Interviewer: What surface does this nanobody cover?

Designer: A mostly helical face of a HEAT repeat-containing protein from Actinomycetes, where charged side chains surround aromatic and aliphatic patches. Every structure and outcome here is computed, with no binding measured.

Interviewer: The target sequence is: MTAAKRFERAMRLMRRHDPQSQEDGFRLLLPHAADHVGELLQAFADEHDHGLRCWLLELIGAARSPAALPLLVEQLHGDDTSLREWAARGLRLLDTKPAREHLWRARADGLIG

The starting nanobody, numbered sequentially rather than by an antibody scheme, is: DVQLQESGGGSVQAGGSLTLSCTASGLNVRDFRMGWYRQAPGKERELIATIALAMPPVYKDSVQGRFIITRDNTGDNTKSTVTLQMNRLKPEDTAVYYCNTFDSPTRTDTWGQGTRVTVSS

A model of the two together, with the target as the first chain:
Amino acid sequence: MTAAKRFERAMRLMRRHDPQSQEDGFRLLLPHAADHVGELLQAFADEHDHGLRCWLLELIGAARSPAALPLLVEQLHGDDTSLREWAARGLRLLDTKPAREHLWRARADGLIG
Amino acid sequence: DVQLQESGGGSVQAGGSLTLSCTASGLNVRDFRMGWYRQAPGKERELIATIALAMPPVYKDSVQGRFIITRDNTGDNTKSTVTLQMNRLKPEDTAVYYCNTFDSPTRTDTWGQGTRVTVSS
């Protein structure tokens, strides 16, 4: 399966309302998240379904890519508590100096626990 | 590392209710995805309900509206309890029910021992 076909299939599965299909899509993409950073960032930007945005943000965090830092920081400071928590997890996984600094500030400001 | 303990299984008449419980313990278990699976005799294990960090639950169609998954993360990050309230039970809900956690960074599943649910006609 090509990388492009893998991403397309994973997205189709995660968009279904069946939890097994969602889990299958997530697990298909998870080991390859670092190969799909640009596609993941674009998919998150375009997506409106809250649950799928959370799945995508978890995958973006799993990619451990510095390219995701701006998005993770943006969601860390947003109004959505779910996305804030996923962003914090992504920043912990990234574990660069800027990521750690943003986490310290957000915790000090009471945005995360 | 992660330990799971299910409870609450038993026998009930069709139309009845049962509450299953699963306690997960270990470092940072609050962040783990948790789910309920079931396996009827001769069938594959199937995922019926999931819950993750700060997300609404997702259900398989066959249990939607009858089963309710909830998660309690009170206290520190070393314990999490997930409950499955099962209402209007049917004989086809007869199965062994398993609690599962998934840690996405390590891609590791942990399974409970299972709890048996029998629904009589």

What about Arg33Ala with Phe102Tyr in the binder?

Designer: Arg33 in CDR1 lies against the target's Trp55 and pairs with its Glu58; Phe102 in CDR3 rests on its Arg27 and Leu30. This candidate is predicted to bind much worse and has no reliable placement. Losing the salt bridge may contribute.

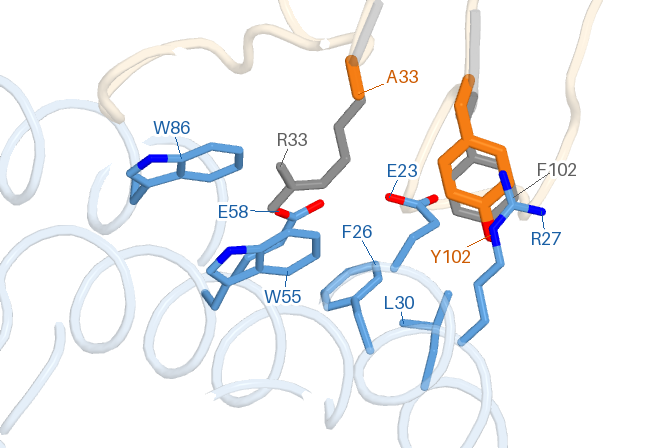
Arg33Ala and Phe102Tyr on the earlier pose, old side chains gray and new orange, with target residues including Arg27 and Glu58 blue. Only one of the repeated predictions is pictured each time, with dashes for its possible hydrogen bonds; the description keeps to bonds found in a majority of the models.

Interviewer: And Arg33Ile with Asp109Phe?

Designer: Like Arg33, Asp109 in CDR3 forms a salt bridge, in its case with target Arg27. The changes are computed to be very unfavorable. No dependable complex emerges, plausibly because hydrophobic groups replace neither charge.

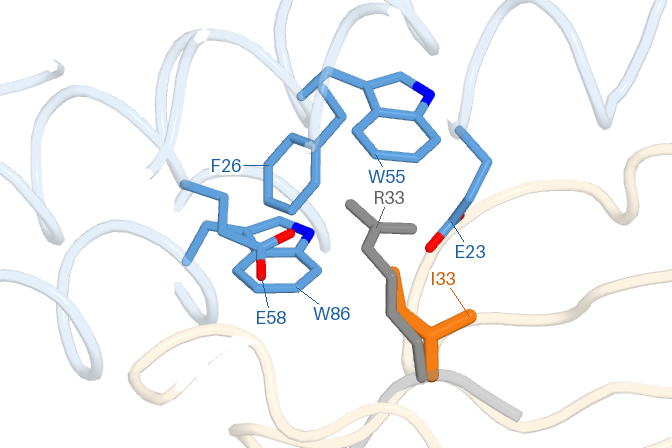
Arg33Ile on the earlier pose, near target Trp55 and Glu58.

Interviewer: Arg33Leu with Ser104Asp?

Designer: Ser104 in CDR3 touches target Phe26 and Leu30 and hydrogen-bonds to Arg89 and Arg33's partner, Glu58. The modelled interaction gets far weaker, its geometry uncertain. Aspartate might repel Glu58. The start remains the working design.

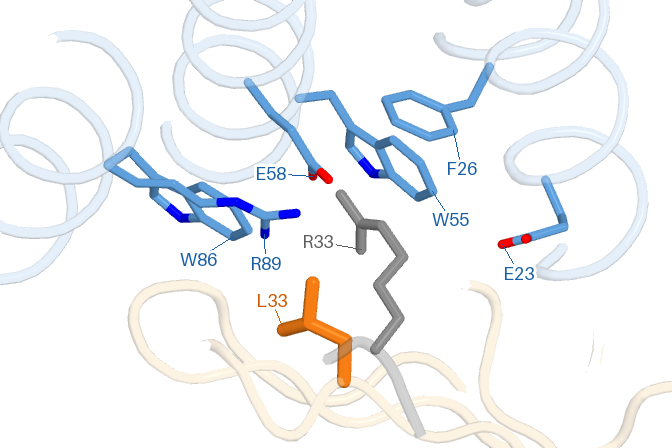
Arg33Leu on the earlier pose, near target Trp55 and Glu58.

Interviewer: What of Asp31Glu and Phe32Met in CDR1?

Designer: Asp31 pairs with target Arg92 and has a backbone hydrogen bond to Arg89; Phe32 has no steady partner. This is predicted to be helpful and becomes the working design. Glu31 bridges both arginines, probably through longer reach, and Arg33 gains a salt bridge with target Glu23. Met32 makes no lasting contact but could contribute indirectly.

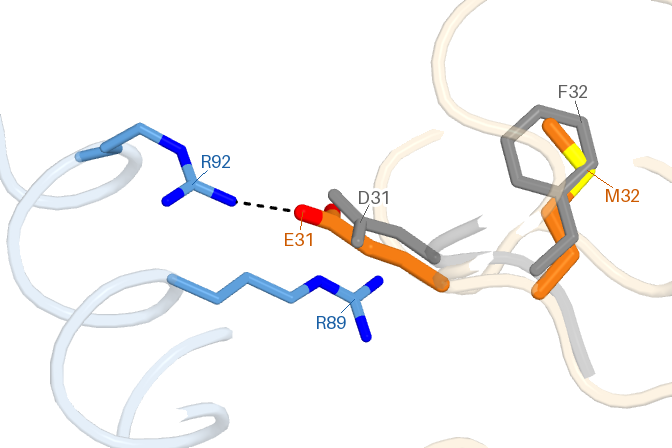
Asp31Glu and Phe32Met, with target Arg89 and Arg92.

Interviewer: Asp103Gly and Arg107Ile in CDR3?

Designer: Asp103 grazes target Arg89, while Arg107 covers Leu30 and Pro31. The candidate is predicted to bind worse. Ile107 finds no steady contact and Phe102 leaves Leu30, although framework Tyr37 gains target Glu23. Glycine may loosen the loop.

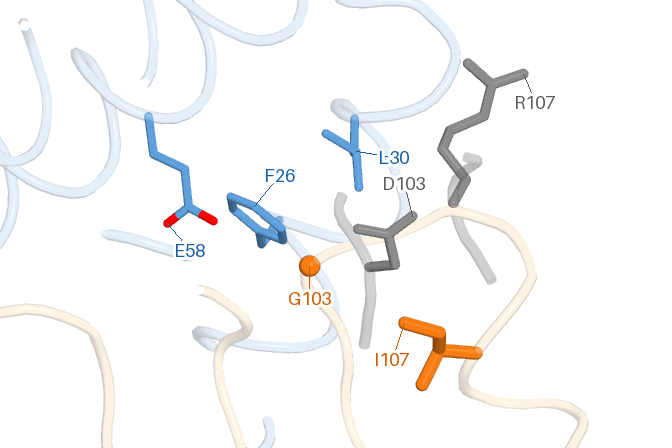
Asp103Gly and Arg107Ile near target Phe26, Leu30 and Glu58, with the old binder on the new pose.

Interviewer: Val58Thr with Asp103Leu?

Designer: The binder's Val58, in CDR2, sits on target Pro19, and Asp103 skims Arg89. The pair is predicted to be very harmful, leaving no trustworthy placement. Polar threonine may suit the proline ring poorly, or Asp103 may support its loop.

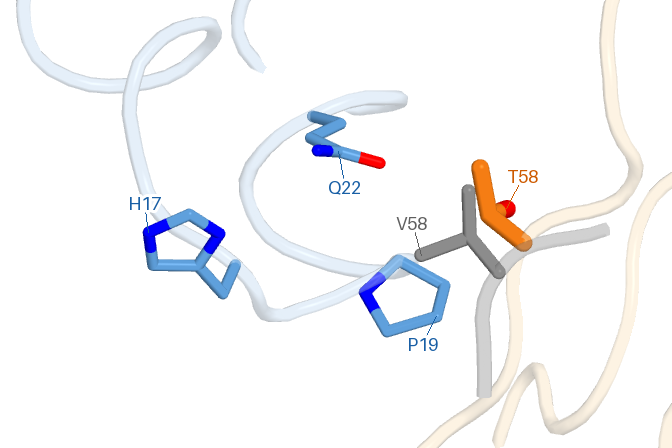
Val58Thr near target His17, Pro19 and Gln22.

Interviewer: How about Glu31Pro with Phe102Met?

Designer: Glu31 holds target Arg89 and Arg92; Phe102 meets Arg27 and Leu30. The modelled interaction gets much weaker. Met102 keeps those contacts and adds target Phe26, but Pro31 loses both salt bridges, making it the likelier cause.

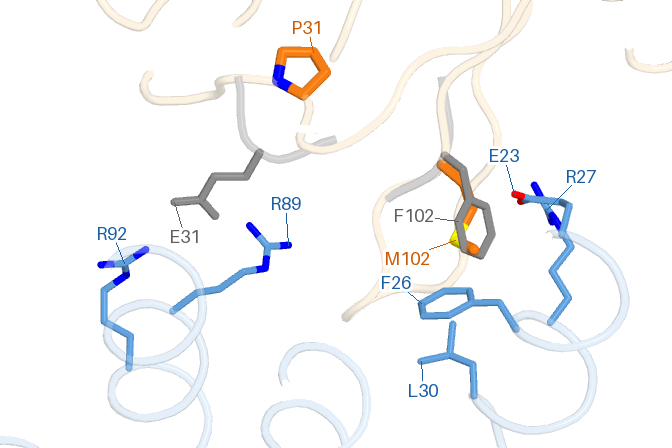
Glu31Pro and Phe102Met, with target Arg27, Leu30, Arg89 and Arg92.

Interviewer: Asp103Val with Pro105Gln?

Designer: Asp103 brushes target Arg89, and nearby Pro105 leans on Arg89 and Leu93. This is computed to be strongly unfavorable. Gln105 retains only Leu93, and Val103 has no steady partner. Such modest losses don't explain the size of the effect.

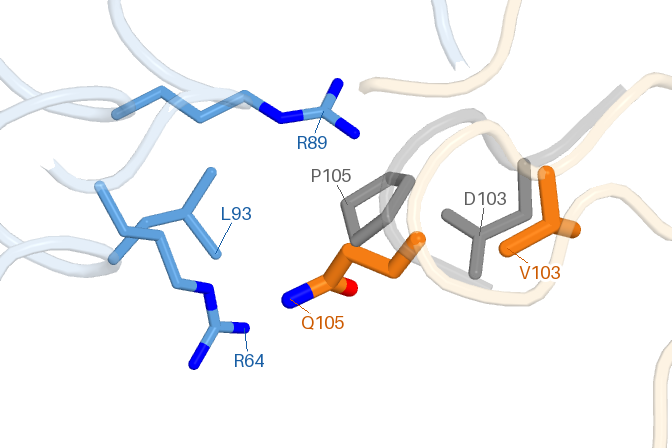
Asp103Val and Pro105Gln near target Arg64, Arg89 and Leu93.

Interviewer: Val58Ile with Arg107Glu?

Designer: Val58 contacts target Pro19, and Arg107 contacts Leu30 and Pro31. The candidate is predicted to bind far worse, without a credible arrangement. Glutamate probably suits that nonpolar patch badly, though isoleucine could also crowd Pro19.

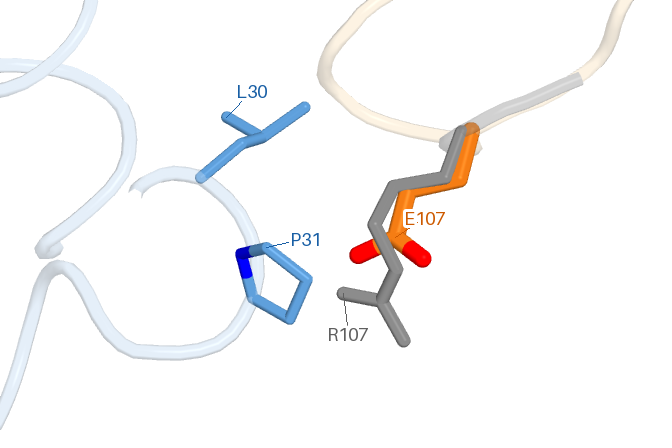
Arg107Glu on the earlier pose, beside target Leu30 and Pro31.

Interviewer: And Tyr59Phe with Ser104Gly?

Designer: Tyr59 in CDR2 grazes target His17 and Pro19; Ser104 bonds to Glu58 and Arg89. These changes are predicted to be harmful. Phe59 behaves like tyrosine, but Gly104 loses both hydrogen bonds and Pro105 leaves target Leu93, suggesting the serine hydroxyl matters.

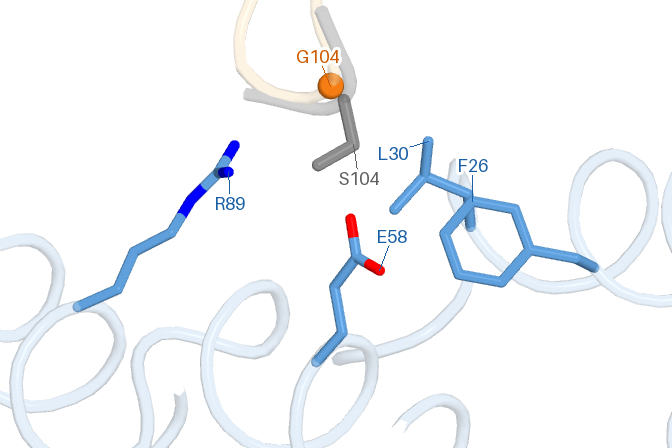
Ser104Gly among target Phe26, Leu30, Glu58 and Arg89.

Interviewer: Leu53Phe with Arg107Ile?

Designer: Leu53 in CDR2 lies against target Glu85 and Trp86, with a backbone hydrogen bond to the latter; Arg107 covers Leu30 and Pro31. The modelled interaction gets stronger, so both changes join the working design. Phe53 also reaches target Arg89, the backbone bond passes to binder Ala54, and Ile107 now holds Leu30 and Pro31. A broader ring and a nonpolar side chain plausibly fit these patches, but their contributions aren't separable.

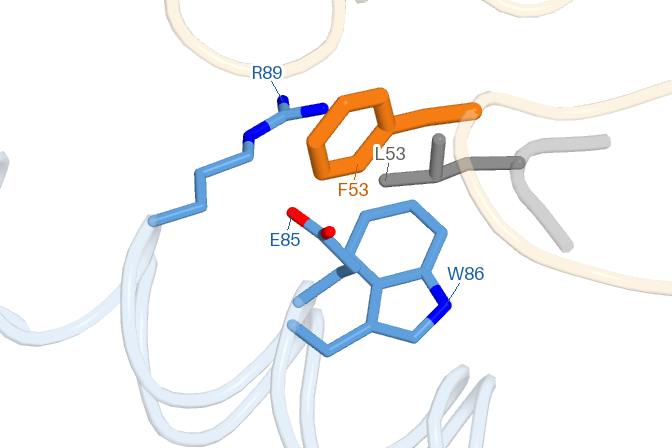
Leu53Phe beside target Glu85, Trp86 and Arg89.

Interviewer: What about Tyr59Leu with Asp109Tyr?

Designer: Tyr59 skims target Pro19, and Asp109 pairs with Arg27. The result is computed to be unfavorable. Leu59 stays peripheral, while Tyr109 hydrogen-bonds to target Glu23 and Arg27, perhaps a poor exchange for a salt bridge.

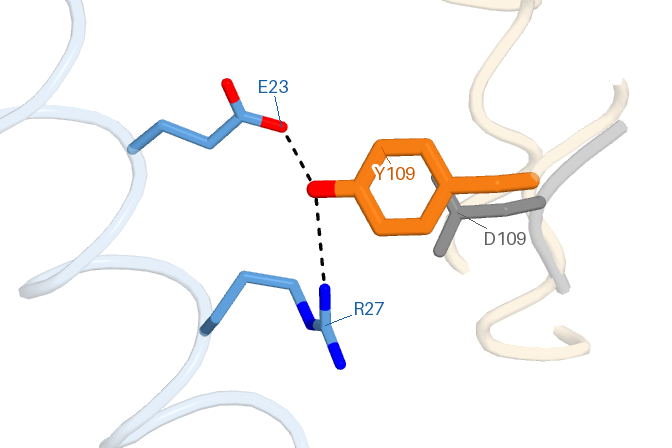
Asp109Tyr with target Glu23 and Arg27.

Interviewer: Arg33Val with Tyr59Asp?

Designer: Arg33 engages target Trp55 and Glu58, whereas Tyr59 hardly reaches Pro19. This is predicted to be very harmful, with no settled placement. Valine lacks arginine's reach and charge, which may be why.

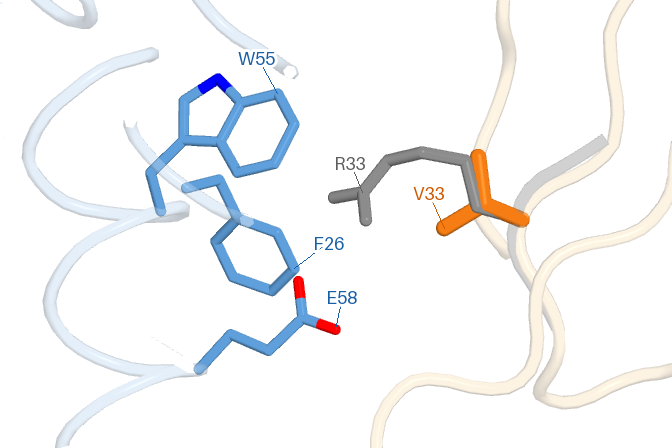
Arg33Val on the earlier pose, near target Phe26, Trp55 and Glu58.

Interviewer: Arg33Ile with Phe53Tyr?

Designer: Arg33 has those same partners, and Phe53 spans target Glu85, Trp86 and Arg89. The candidate is predicted to bind much worse, and its contacts are unresolved. Arginine loss is the recurring suspect, though it never occurs alone.

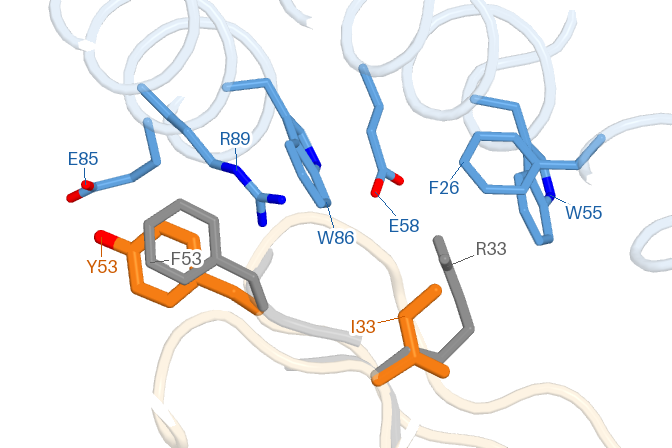
Arg33Ile and Phe53Tyr on the earlier pose, near target Trp55, Glu58 and Trp86.

Interviewer: Phe53Leu with Phe102Asp?

Designer: Phe53 covers the target's Trp86 patch, and Phe102 its Arg27 and Leu30. The modelled interaction gets far weaker, with no reliable geometry. Earlier designs accommodate Leu53, so a charge against Leu30 seems the bigger problem.

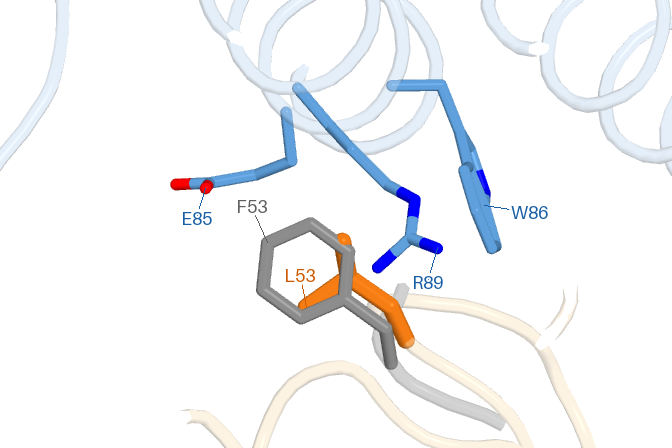
Phe53Leu beside target Glu85, Trp86 and Arg89.

Interviewer: How do Pro56Ile and Asn100Ala fare?

Designer: Pro56 in CDR2 lightly touches target His50, as Asn100 in CDR3 does Arg27. The pair is computed to be highly unfavorable. Ile56 gains packing against target His50, Gly51 and Cys54, but binder Met55 loses Gly51, Phe53 loses Arg89, and Ala100 has no steady partner. Removing proline may reshape CDR2.

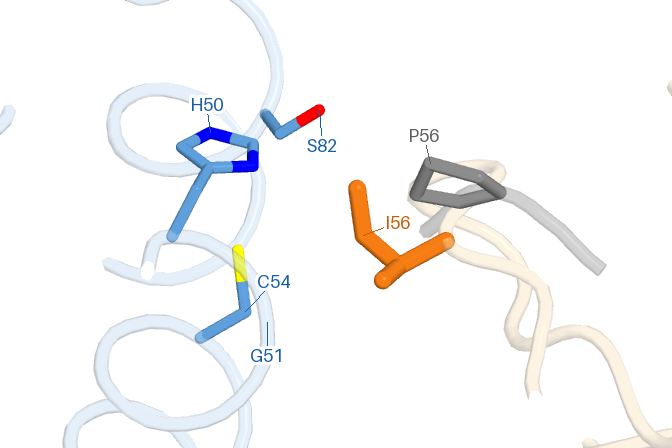
Pro56Ile near target His50, Gly51 and Cys54.

Interviewer: Ala52Asn with Pro105Val?

Designer: Ala52 in CDR2 just reaches target Trp86; Pro105 rests on Arg89 and Leu93. This candidate is predicted to bind better and becomes the working design. Asn52 lies against Trp86 and hydrogen-bonds to target Glu58, while Val105 makes only glancing contacts. Glu31 trades a backbone bond to Arg89 for a salt bridge. Asparagine's amide is a plausible source of the gain, though not isolated.

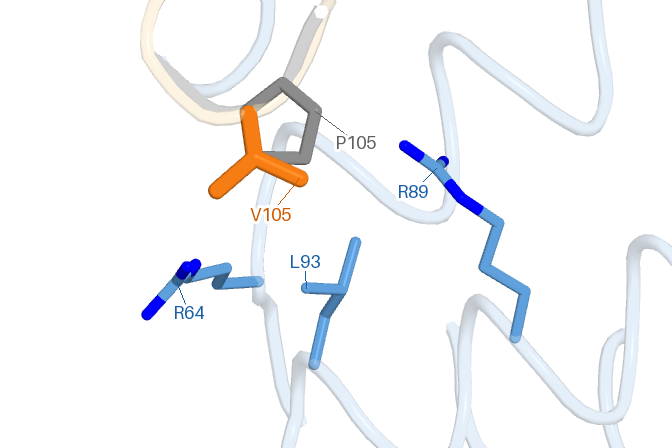
Pro105Val near target Arg64, Arg89 and Leu93.

Interviewer: Glu31Asp with Ile107Gly?

Designer: Glu31 bridges target Arg89 and Arg92, and Ile107 covers Leu30 and Pro31. The changes are predicted to be harmful. Asp31 keeps only Arg92 and Gly107 loses its patch, so both are probably too short.

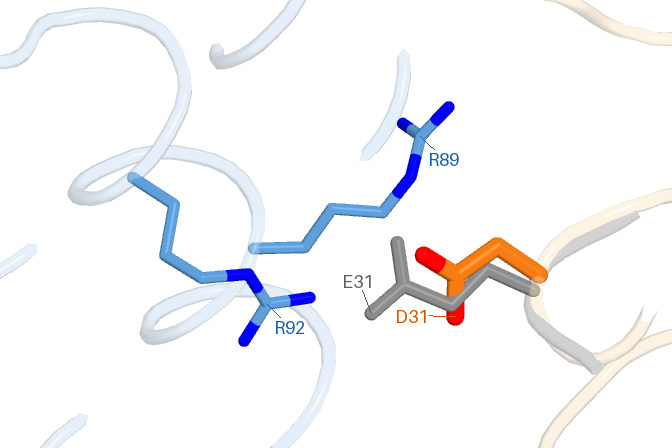
Glu31Asp with target Arg89 and Arg92.

Interviewer: Which design comes out best?

Designer: The one carrying Asp31Glu, Phe32Met, Ala52Asn, Leu53Phe, Pro105Val and Arg107Ile, which is predicted to bind far better than the start, with a confidently modelled interface. Its sequence is: DVQLQESGGGSVQAGGSLTLSCTASGLNVREMRMGWYRQAPGKERELIATINFAMPPVYKDSVQGRFIITRDNTGDNTKSTVTLQMNRLKPEDTAVYYCNTFDSVTITDTWGQGTRVTVSS

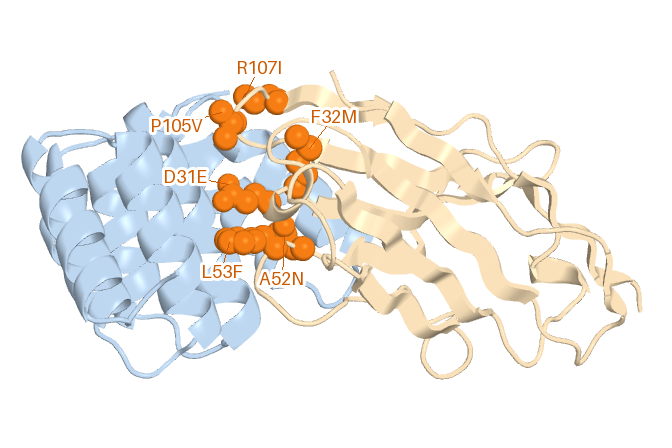
The final complex, target pale blue and binder pale orange, with side chains that differ from the start as orange spheres.

Interviewer: So what does this target want from a binder?

Designer: The predictions favor complementary charges with enough reach: Glu31 for the target's Arg89 and Arg92, Asp109 for its Arg27, and Arg33 for its acidic patch, meaning Glu58 initially and Glu23 in the final design. Small, neutral hydrogen bonders, Asn52 and Ser104, suit target Glu58.

They also favor nonpolar cover: Phe53 and Ala54 over the target's Trp86, Met55 by its Cys54 and Trp55, Leu47 and Val58 on its Pro19, and Phe102 and Ile107 around its Leu30.

Since the changes come in pairs, individual blame is tentative. Still, the predictions argue against replacing Arg33, putting acids at binder positions 102, 104 or 107, or introducing glycine into CDR3. Even Asp103, with so little contact, looks worth keeping.